Biochemist: The target is a glyoxalase-like domain protein from Streptomyces: MTILKTYARLWADDLDRALPLLEQLTGEQPHLRVTFHAVGLGAIGDFLVIAGPAEERAKYSHASATVVVDDLDALQATLESADATINTPATDGPTGRFLYARHADGAGVEYVEWNAELVRRLIHA

The starting nanobody, numbered sequentially along its chain, is: QVQLQESGGGLVQPGGSLRLSCAASGFNINYHFMSWVRQAPEKGLEWVSTILGEVGLAYYKDSVKGRFTVSRDNAKNTLYLQMNSLKPEDAAQYYCARDLGFLHSPDDIELALRGQGTQVTVSS

Co-folded model of the target and the binder:
């Protein structure tokens, strides 16, 4: 089991206001920028900015990170052996399988196993 | 008002082709994850393909890879699914859906905005 990418989630009112500092700090442009339901998503470097009205972005605030792994089943086994709680069981989604976990220390994390084409395009590009 | 309208379904023989269309209004498809999902009789919704907004990156469930191509025409605000080498197991009601993908929740698939669907029937 290997972690392929870790995104620290950041919360903002407006992507256009949040991204310029991150562009300066990382020296990169966003590799993903889309509207998602009522929020804007901007992935840049190792940050995932979730921007929009406070009520809408709060739906995602229970997890502080999104972690892409190559083997979600092995990841889940490790989490359970470390007394983490699996809040959302492994579920098939369009980008791959995902789960939400709360670690024994209280950290909330989304773990995702992206499909191979998405890994190739966004991780290995 | 935000709407999606699918069309282009029909009856084909095994090995045949169809091109589905999804006309969007009230939002710009280029700024969203746009997906095709399908539902066969007595089955749940099954994800088929997604195209990422401005990036244009497309990906597919394994069973349709190489046979189906998702694309978009930004000037027409329209999503397409070209389906080739159709098999009986591809027969289903096909829907386009908005905002399935990058962030996940337990309700995303059920609550995703979608149209009324278009029927694809493959005669055996």
């Amino acid at each position: 089991m290997t972690i392929l990418k870790t995104y620290a989630r950041l919360w903002a009112d407006d992507l256009d206001r949040a991204l310029p500092l991150l562009e300066q700090l990382t020296g990169e442009q966003p590799h993903l920028r889309v509207t998602f339901h009522a929020v804007g998503l901007g992935a840049i470097g190792d940050f995932l900015v979730i921007a929009g009205p406070a009520e809408e972005r709060a739906k995602y605030s229970h997890a502080s990170a999104t972690v892409v792994v190559d083997d979600l089943d092995a990841l889940q086994a490790t989490l359970e052996s470390a007394d983490a709680t699996i809040n959302t069981p492994a579920t098939d989604g369009p980008t791959g399988r995902f789960l939400y976990a709360r670690h024994a220390d209280g950290a909330g994390v989304e773990y995702v196993e992206w499909n191979a084409e998405l890994v190739r395009r966004l991780i290995h590009a | 008002q935000v709407q999606l309208q699918e069309s282009g379904g029909g009856l084909v023989q095994p090995g045949g082709s169809l091109r589905l269309s999804c006309a969007a209004s009230g939002f710009n498809i280029n700024y969203h994850f746009m997906s095709w999902v399908r539902q066969a009789p007595e089955k749940g919704l099954e994800w088929v393909s997604t195209i990422l907004g401005e990036v244009g990156l497309a990906y597919y469930k394994d069973s349709v890879k190489g046979r189906f191509t998702v694309s978009r025409d930004n000037a027409k605000n329209t999503l397409y699914l070209q389906m080739n080498s159709l098999k009986p197991e591809d027969a289903a009601q096909y829907y386009c859906a908005r905002d399935l993908g990058f962030l996940h929740s337990p309700d995303d698939i059920e609550l995703a905005l979608r149209g009324q669907g278009t029927q694809v029937t493959v005669s055996s």

Structural biologist: All structures and outcomes here come from predictions, with nothing measured.

Biochemist: The first trial combines V55I in the binder's CDR2 loop with I109L in CDR3. What happens?

Structural biologist: The design is predicted to bind better and becomes the parent sequence for further substitutions. V55 only grazes target H31 and L32, whereas the larger isoleucine rests against target R121 and makes a backbone hydrogen bond to it. Binder G101 loses its backbone bond to target T95. Position 109 makes no lasting contact either way, though neither substitution is isolated here.

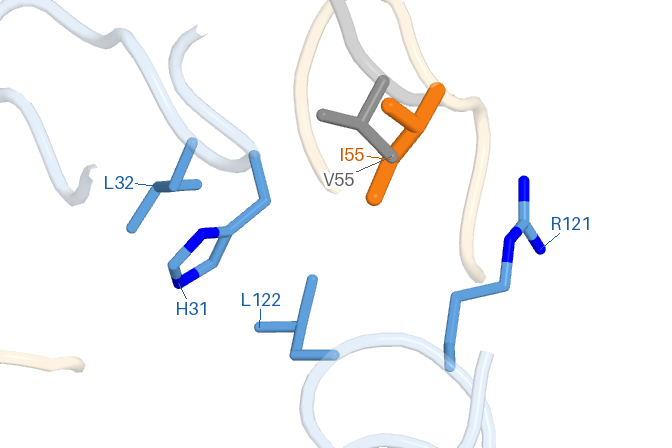
V55I near target H31, L32, R121 and L122, with the old side chain gray, the new one orange and target residues blue. Dashes in these pictures mark polar contacts in a single prediction; the discussion ignores those that don't recur across predictions.

Biochemist: What about A58S, also in CDR2?

Structural biologist: It ranks higher and joins the parent sequence. Alanine and serine both merely brush target E117, so the local contacts don't explain the gain. Nearby, binder L52 now meets target V34, and binder G56 gains a backbone hydrogen bond to target R121, suggesting that the loop settles differently. Binder H32 loses its bond to the backbone of target T35.

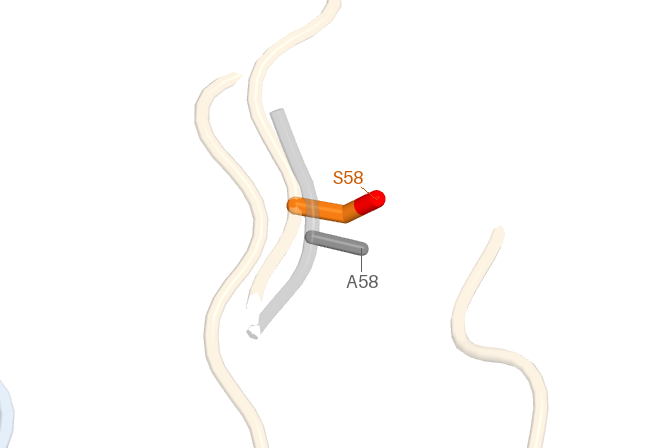
A58S, with no target residue close enough to be drawn.

Biochemist: How do D99T and L103I fare together in CDR3?

Structural biologist: Predicted binding is far weaker, so the parent sequence stays. D99 lies against target F36 and H37 and hydrogen-bonds with H37; threonine trades all that for contact with target P94. At binder position 103, isoleucine keeps target L41, I50 and Y60 but exchanges F36 for L48. Either substitution could be responsible.

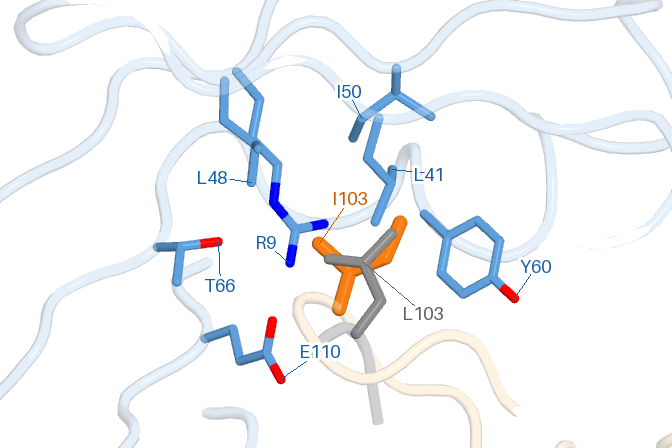
L103I among target residues including L41, L48, I50 and Y60.

Biochemist: And I55V with L103F?

Structural biologist: That pair ranks far lower. Valine preserves the backbone bond to target R121, although binder G56 loses its own. Phenylalanine touches target L41 and L48 but gives up F36, I50 and Y60. Its rigid ring may fit this hydrophobic patch poorly, but the trial doesn't separate the substitutions.

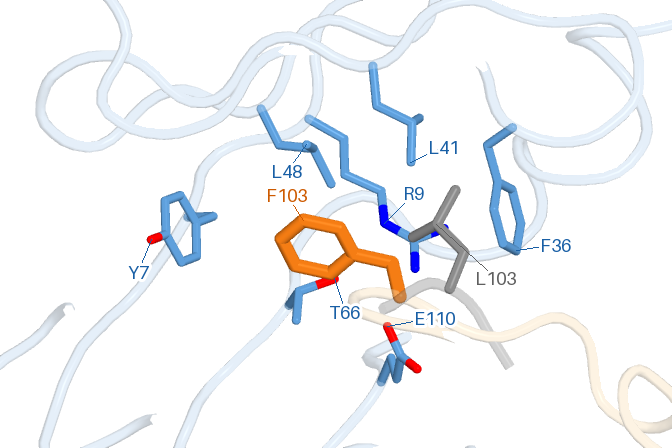
L103F with target residues including F36, L41 and L48.

Biochemist: What comes of L52G and Y59L in CDR2?

Structural biologist: They underperform badly in silico. Without a side chain, position 52 hardly reaches target V34. Binder Y59 spreads across target P94, T95, N115, E117 and L118, while leucine retains only E117 and L118. Both substitutions remove packing surface, which probably accounts for the drop.

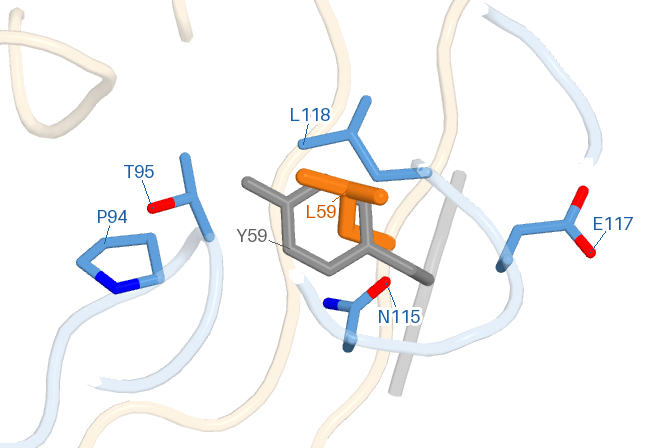
Y59L beside target P94, T95, N115, E117 and L118.

Biochemist: What does L103G do by itself?

Structural biologist: It is predicted to bind far worse. Leucine nestles among target F36, L41, I50 and Y60, and the glycine variant cannot be placed reliably on the target. Lost hydrophobic burial and a floppier CDR3 are both plausible causes.

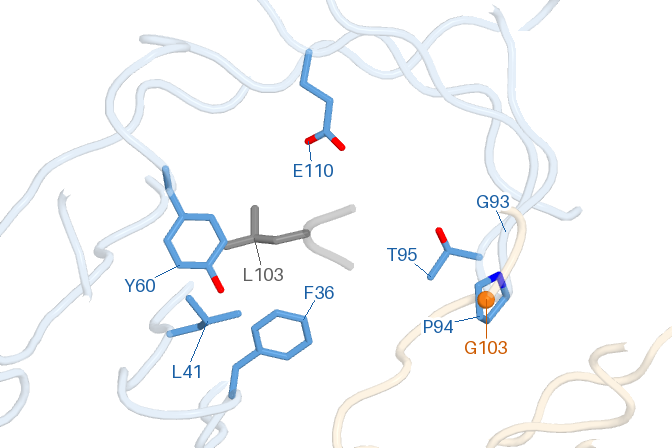
L103G laid onto the earlier design's pose, near target F36, L41 and Y60.

Biochemist: How about F33V in CDR1?

Structural biologist: The design ranks much lower. Phenylalanine covers target L32 and V34, but valine, though also hydrophobic, seems too short to hold either. CDR2 also loses its packing with target V34 and its backbone bonds to R121, so the ring may support that neighboring loop. New CDR3 contacts don't compensate.

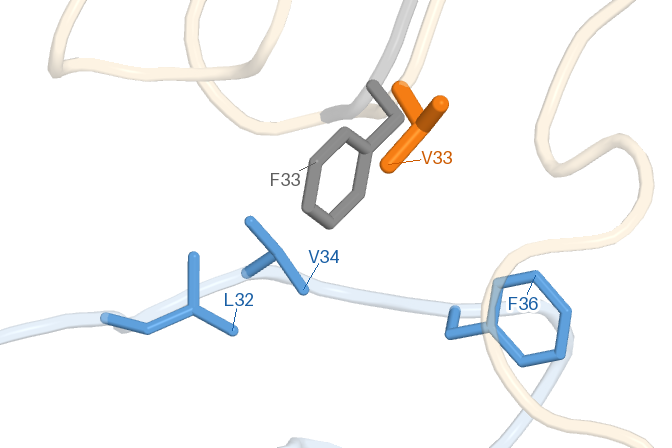
F33V near target L32, V34 and F36.

Biochemist: Suppose D99T is paired with L100F in CDR3?

Structural biologist: Predicted binding is much weaker. In the parent sequence, D99 engages target F36 and H37, and L100 leans on target P94. The variant has no dependable binding geometry, so its contacts can't tell us how each substitution contributes.

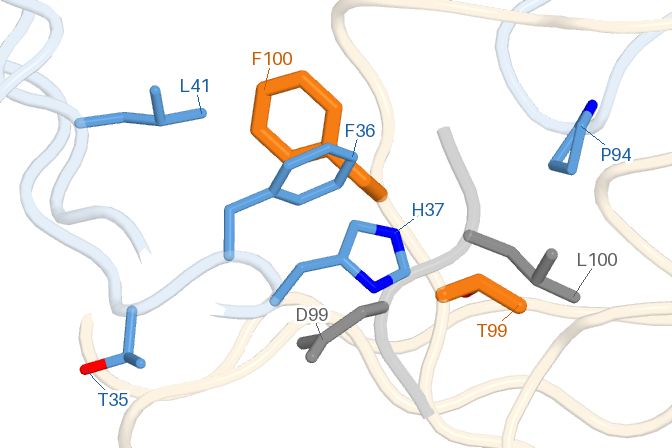
L100F and D99T laid onto the earlier design's pose, near target F36, H37 and P94.

Biochemist: And D99H alone?

Structural biologist: It underperforms by a wide margin in silico. Aspartate's packing and hydrogen bonds at target H37 give way to an uncertain placement of the whole binder. A small carboxylate can accept a hydrogen bond from the target backbone, and the bulkier histidine probably cannot reproduce that geometry.

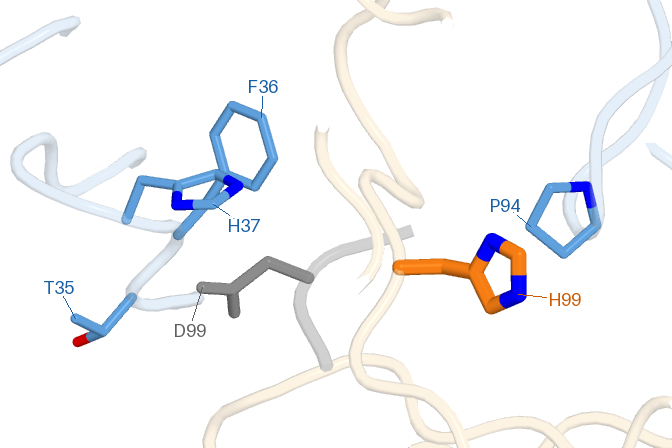
D99H beside target T35, F36, H37 and P94.

Biochemist: Back in CDR2, what do L52W and I55Q do?

Structural biologist: Together they rank far lower. Tryptophan keeps leucine's contact with target V34 and adds L32, but binder F33 loses hold of that same L32. The polar glutamine has no persistent contact, and the backbone bonds from binder positions 55 and 56 to target R121 disappear. Crowding at 52 or a loosened loop at 55 could each contribute.

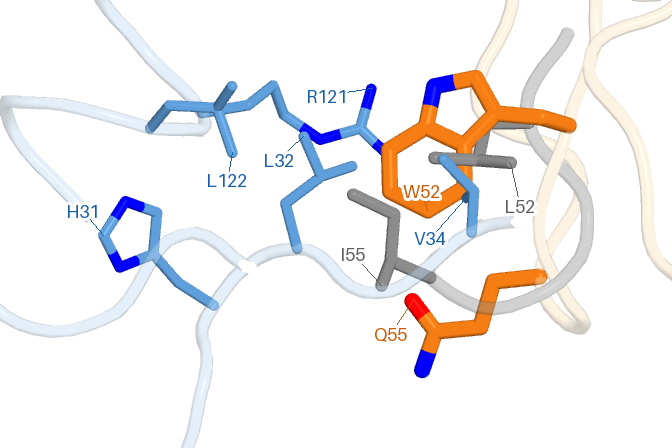
L52W and I55Q near target H31, L32, V34, R121 and L122.

Biochemist: What if the only substitution is I55F?

Structural biologist: That design is predicted to bind much worse. The ring settles against target H31 and L32, while binder positions 55 and 56 both lose their backbone bonds to target R121. The new packing apparently draws the loop away from a more useful interaction.

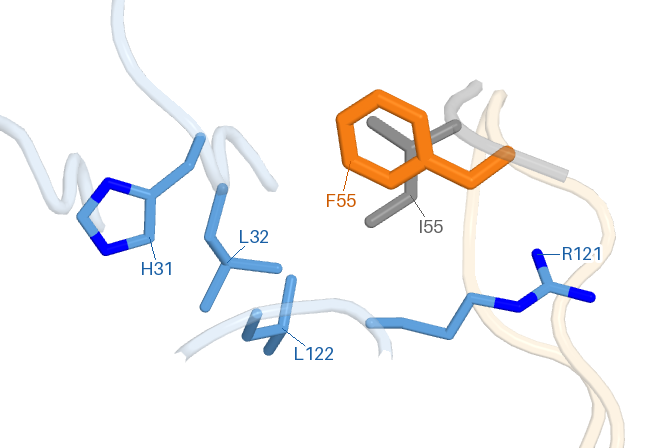
I55F with target H31, L32, R121 and L122.

Biochemist: How does swapping isomers, L52I with I55L, turn out?

Structural biologist: It ranks lower. Position 52 goes from packing against target V34 to skimming L32, V34 and L118. Position 55 keeps only glancing contacts, and both it and binder G56 lose their bonds to target R121. With side-chain size unchanged, branching seems to matter at one or both sites.

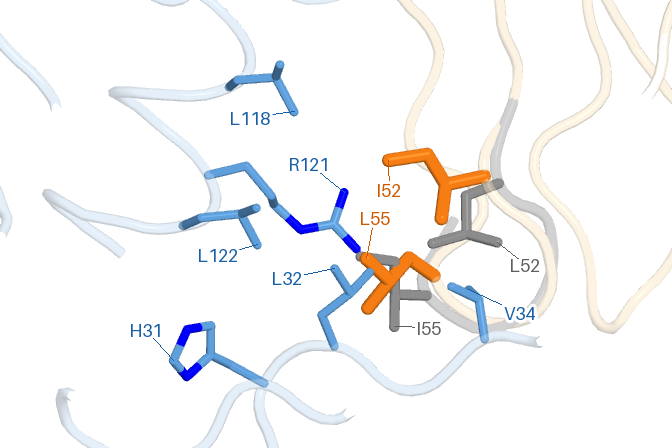
I55L and L52I near target residues including L32, V34, L118 and R121.

Biochemist: And I55A?

Structural biologist: Predicted binding is far weaker. Alanine scarcely reaches target R121, the CDR2 backbone bonds to it vanish, and binder L52 comes off target V34. Binder G101 regains its bond to target T95, without rescuing the design. Across these variants, isoleucine's size and shape appear best at positioning the CDR2 backbone.

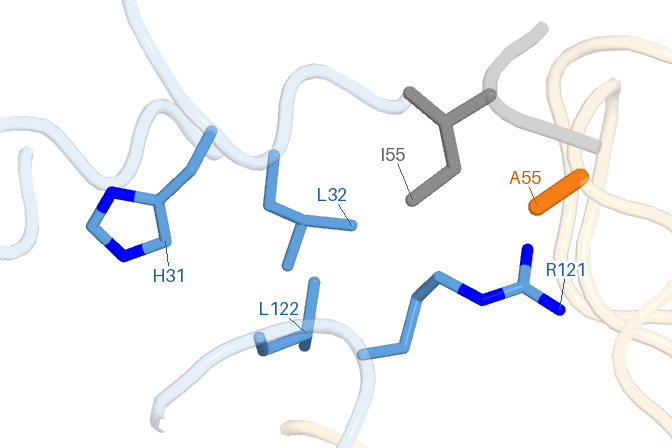
I55A beside target H31, L32, R121 and L122.

Biochemist: What happens with H104W in CDR3?

Structural biologist: It underperforms heavily in silico. Histidine hydrogen-bonds to target T95 and E110, touches F98, and makes backbone bonds to target Y100 and E110. Tryptophan lies against target G93, P94 and F98 but makes none of those bonds. This partly polar site seems to suit a compact ring that can both donate and accept hydrogen bonds.

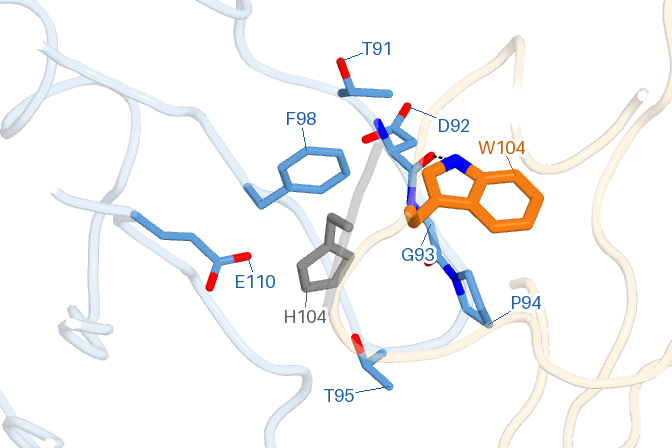
H104W among target residues including G93, P94, T95, F98 and E110.

Biochemist: And D108E, further along CDR3?

Structural biologist: It outperforms the parent sequence in silico and is carried forward. Aspartate has no stable target contact, while glutamate, with the same charge and an extra methylene, reaches target P94. Binder H104 gains packing against target G93 and T95, though it loses its side-chain bond to E110. The added reach may help CDR3 close around this target loop.

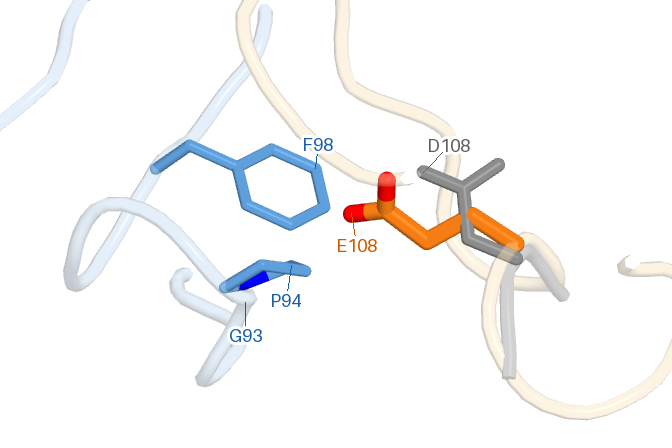
D108E near target G93, P94 and F98.

Biochemist: On that parent sequence, what does L103F do alone?

Structural biologist: It ranks far lower. Phenylalanine keeps target F36 and L41 and adds L48, but loses I50 and Y60. Its binder neighbor F102 also loses target L48. Since glycine fares poorly too, this patch probably selects for leucine's shape as well as its hydrophobicity.

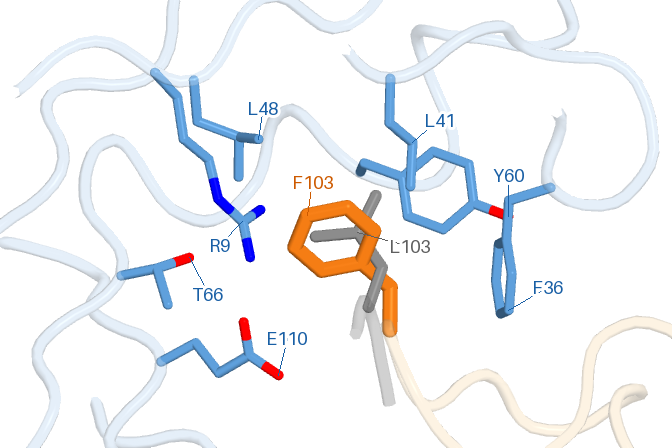
L103F with target residues including F36, L41, L48 and Y60.

Biochemist: How does D99Y fare?

Structural biologist: It is predicted to bind far worse. Tyrosine abandons aspartate's contacts with target F36 and H37 for P94, and the binder shifts on the target. Binder L100 loses target P94, and binder L103 loses target F36. Along with the histidine and threonine trials, this suggests that D99 anchors CDR3 through its bonds to target H37.

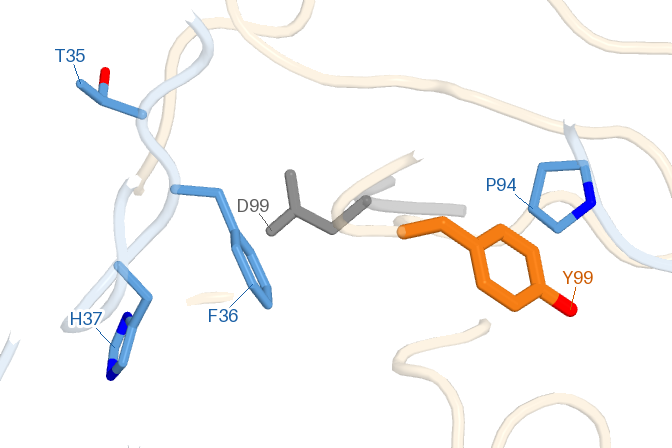
D99Y near target T35, F36, H37 and P94.

Biochemist: What about Y31L in CDR1 with G101Y in CDR3?

Structural biologist: The pair ranks much lower. Binder Y31 shares a backbone-to-backbone hydrogen bond with target T35, and binder G101 lightly brushes target F36, P94 and T95. No trustworthy arrangement emerges for the variant. Tyrosine may lack room at 101, but Y31L could also contribute.

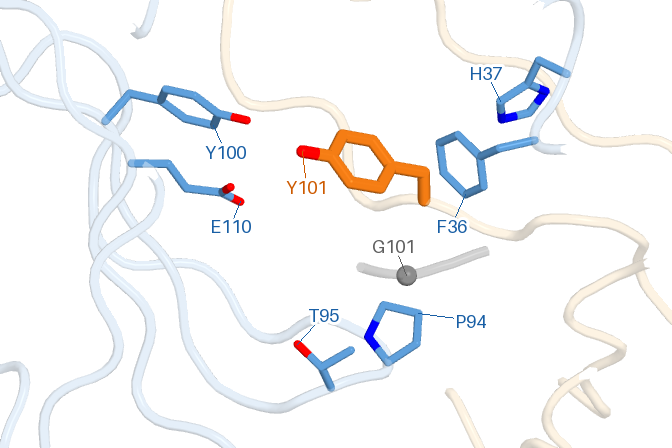
G101Y laid onto the earlier design's pose, near target F36, P94 and T95.

Biochemist: Which design comes out best overall?

Structural biologist: The one carrying V55I, A58S, D108E and I109L. It ranks far higher than the start, and its interface is predicted with confidence. Its sequence is: QVQLQESGGGLVQPGGSLRLSCAASGFNINYHFMSWVRQAPEKGLEWVSTILGEIGLSYYKDSVKGRFTVSRDNAKNTLYLQMNSLKPEDAAQYYCARDLGFLHSPDELELALRGQGTQVTVSS

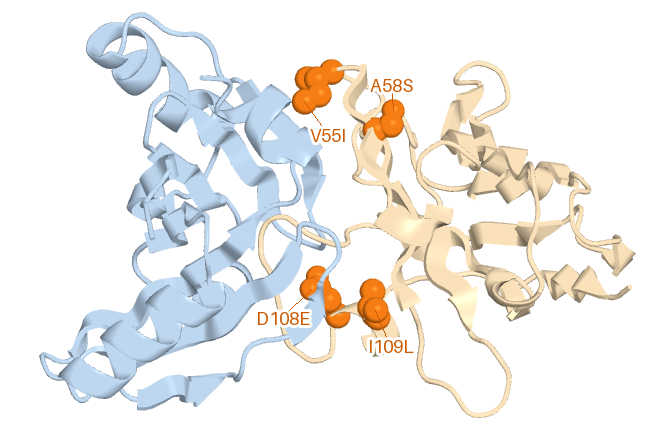
The whole final complex, with the target pale blue, the binder pale orange and side chains that differ from the start as orange spheres.

Biochemist: So what does this target want from a binder?

Structural biologist: The predictions favor a CDR3 that combines fitted hydrophobic side chains with polar anchors. Leucine at 103 suits target F36, L41, I50 and Y60, while binder F102 covers target L32, L48 and W114. Aspartate at 99 bonds with target H37, and histidine at 104 with target T95, Y100 and E110. Glutamate at 108 has the length to join binder W47, Y59 and L100 around target P94.

In CDR1, they favor an aromatic ring at 33 over target L32 and V34. In CDR2, they favor isoleucine at 55 and serine at 58, with the loop's backbone bonded to target R121. Leucine at 52 and tyrosine at 59 look worth keeping, though that evidence comes from paired substitutions.

They disfavor shrinking binder positions 33, 55 or 103, putting larger rings at 55, 99, 103 or 104, and gaining packing at the cost of the hydrogen bonds to target H37 or R121.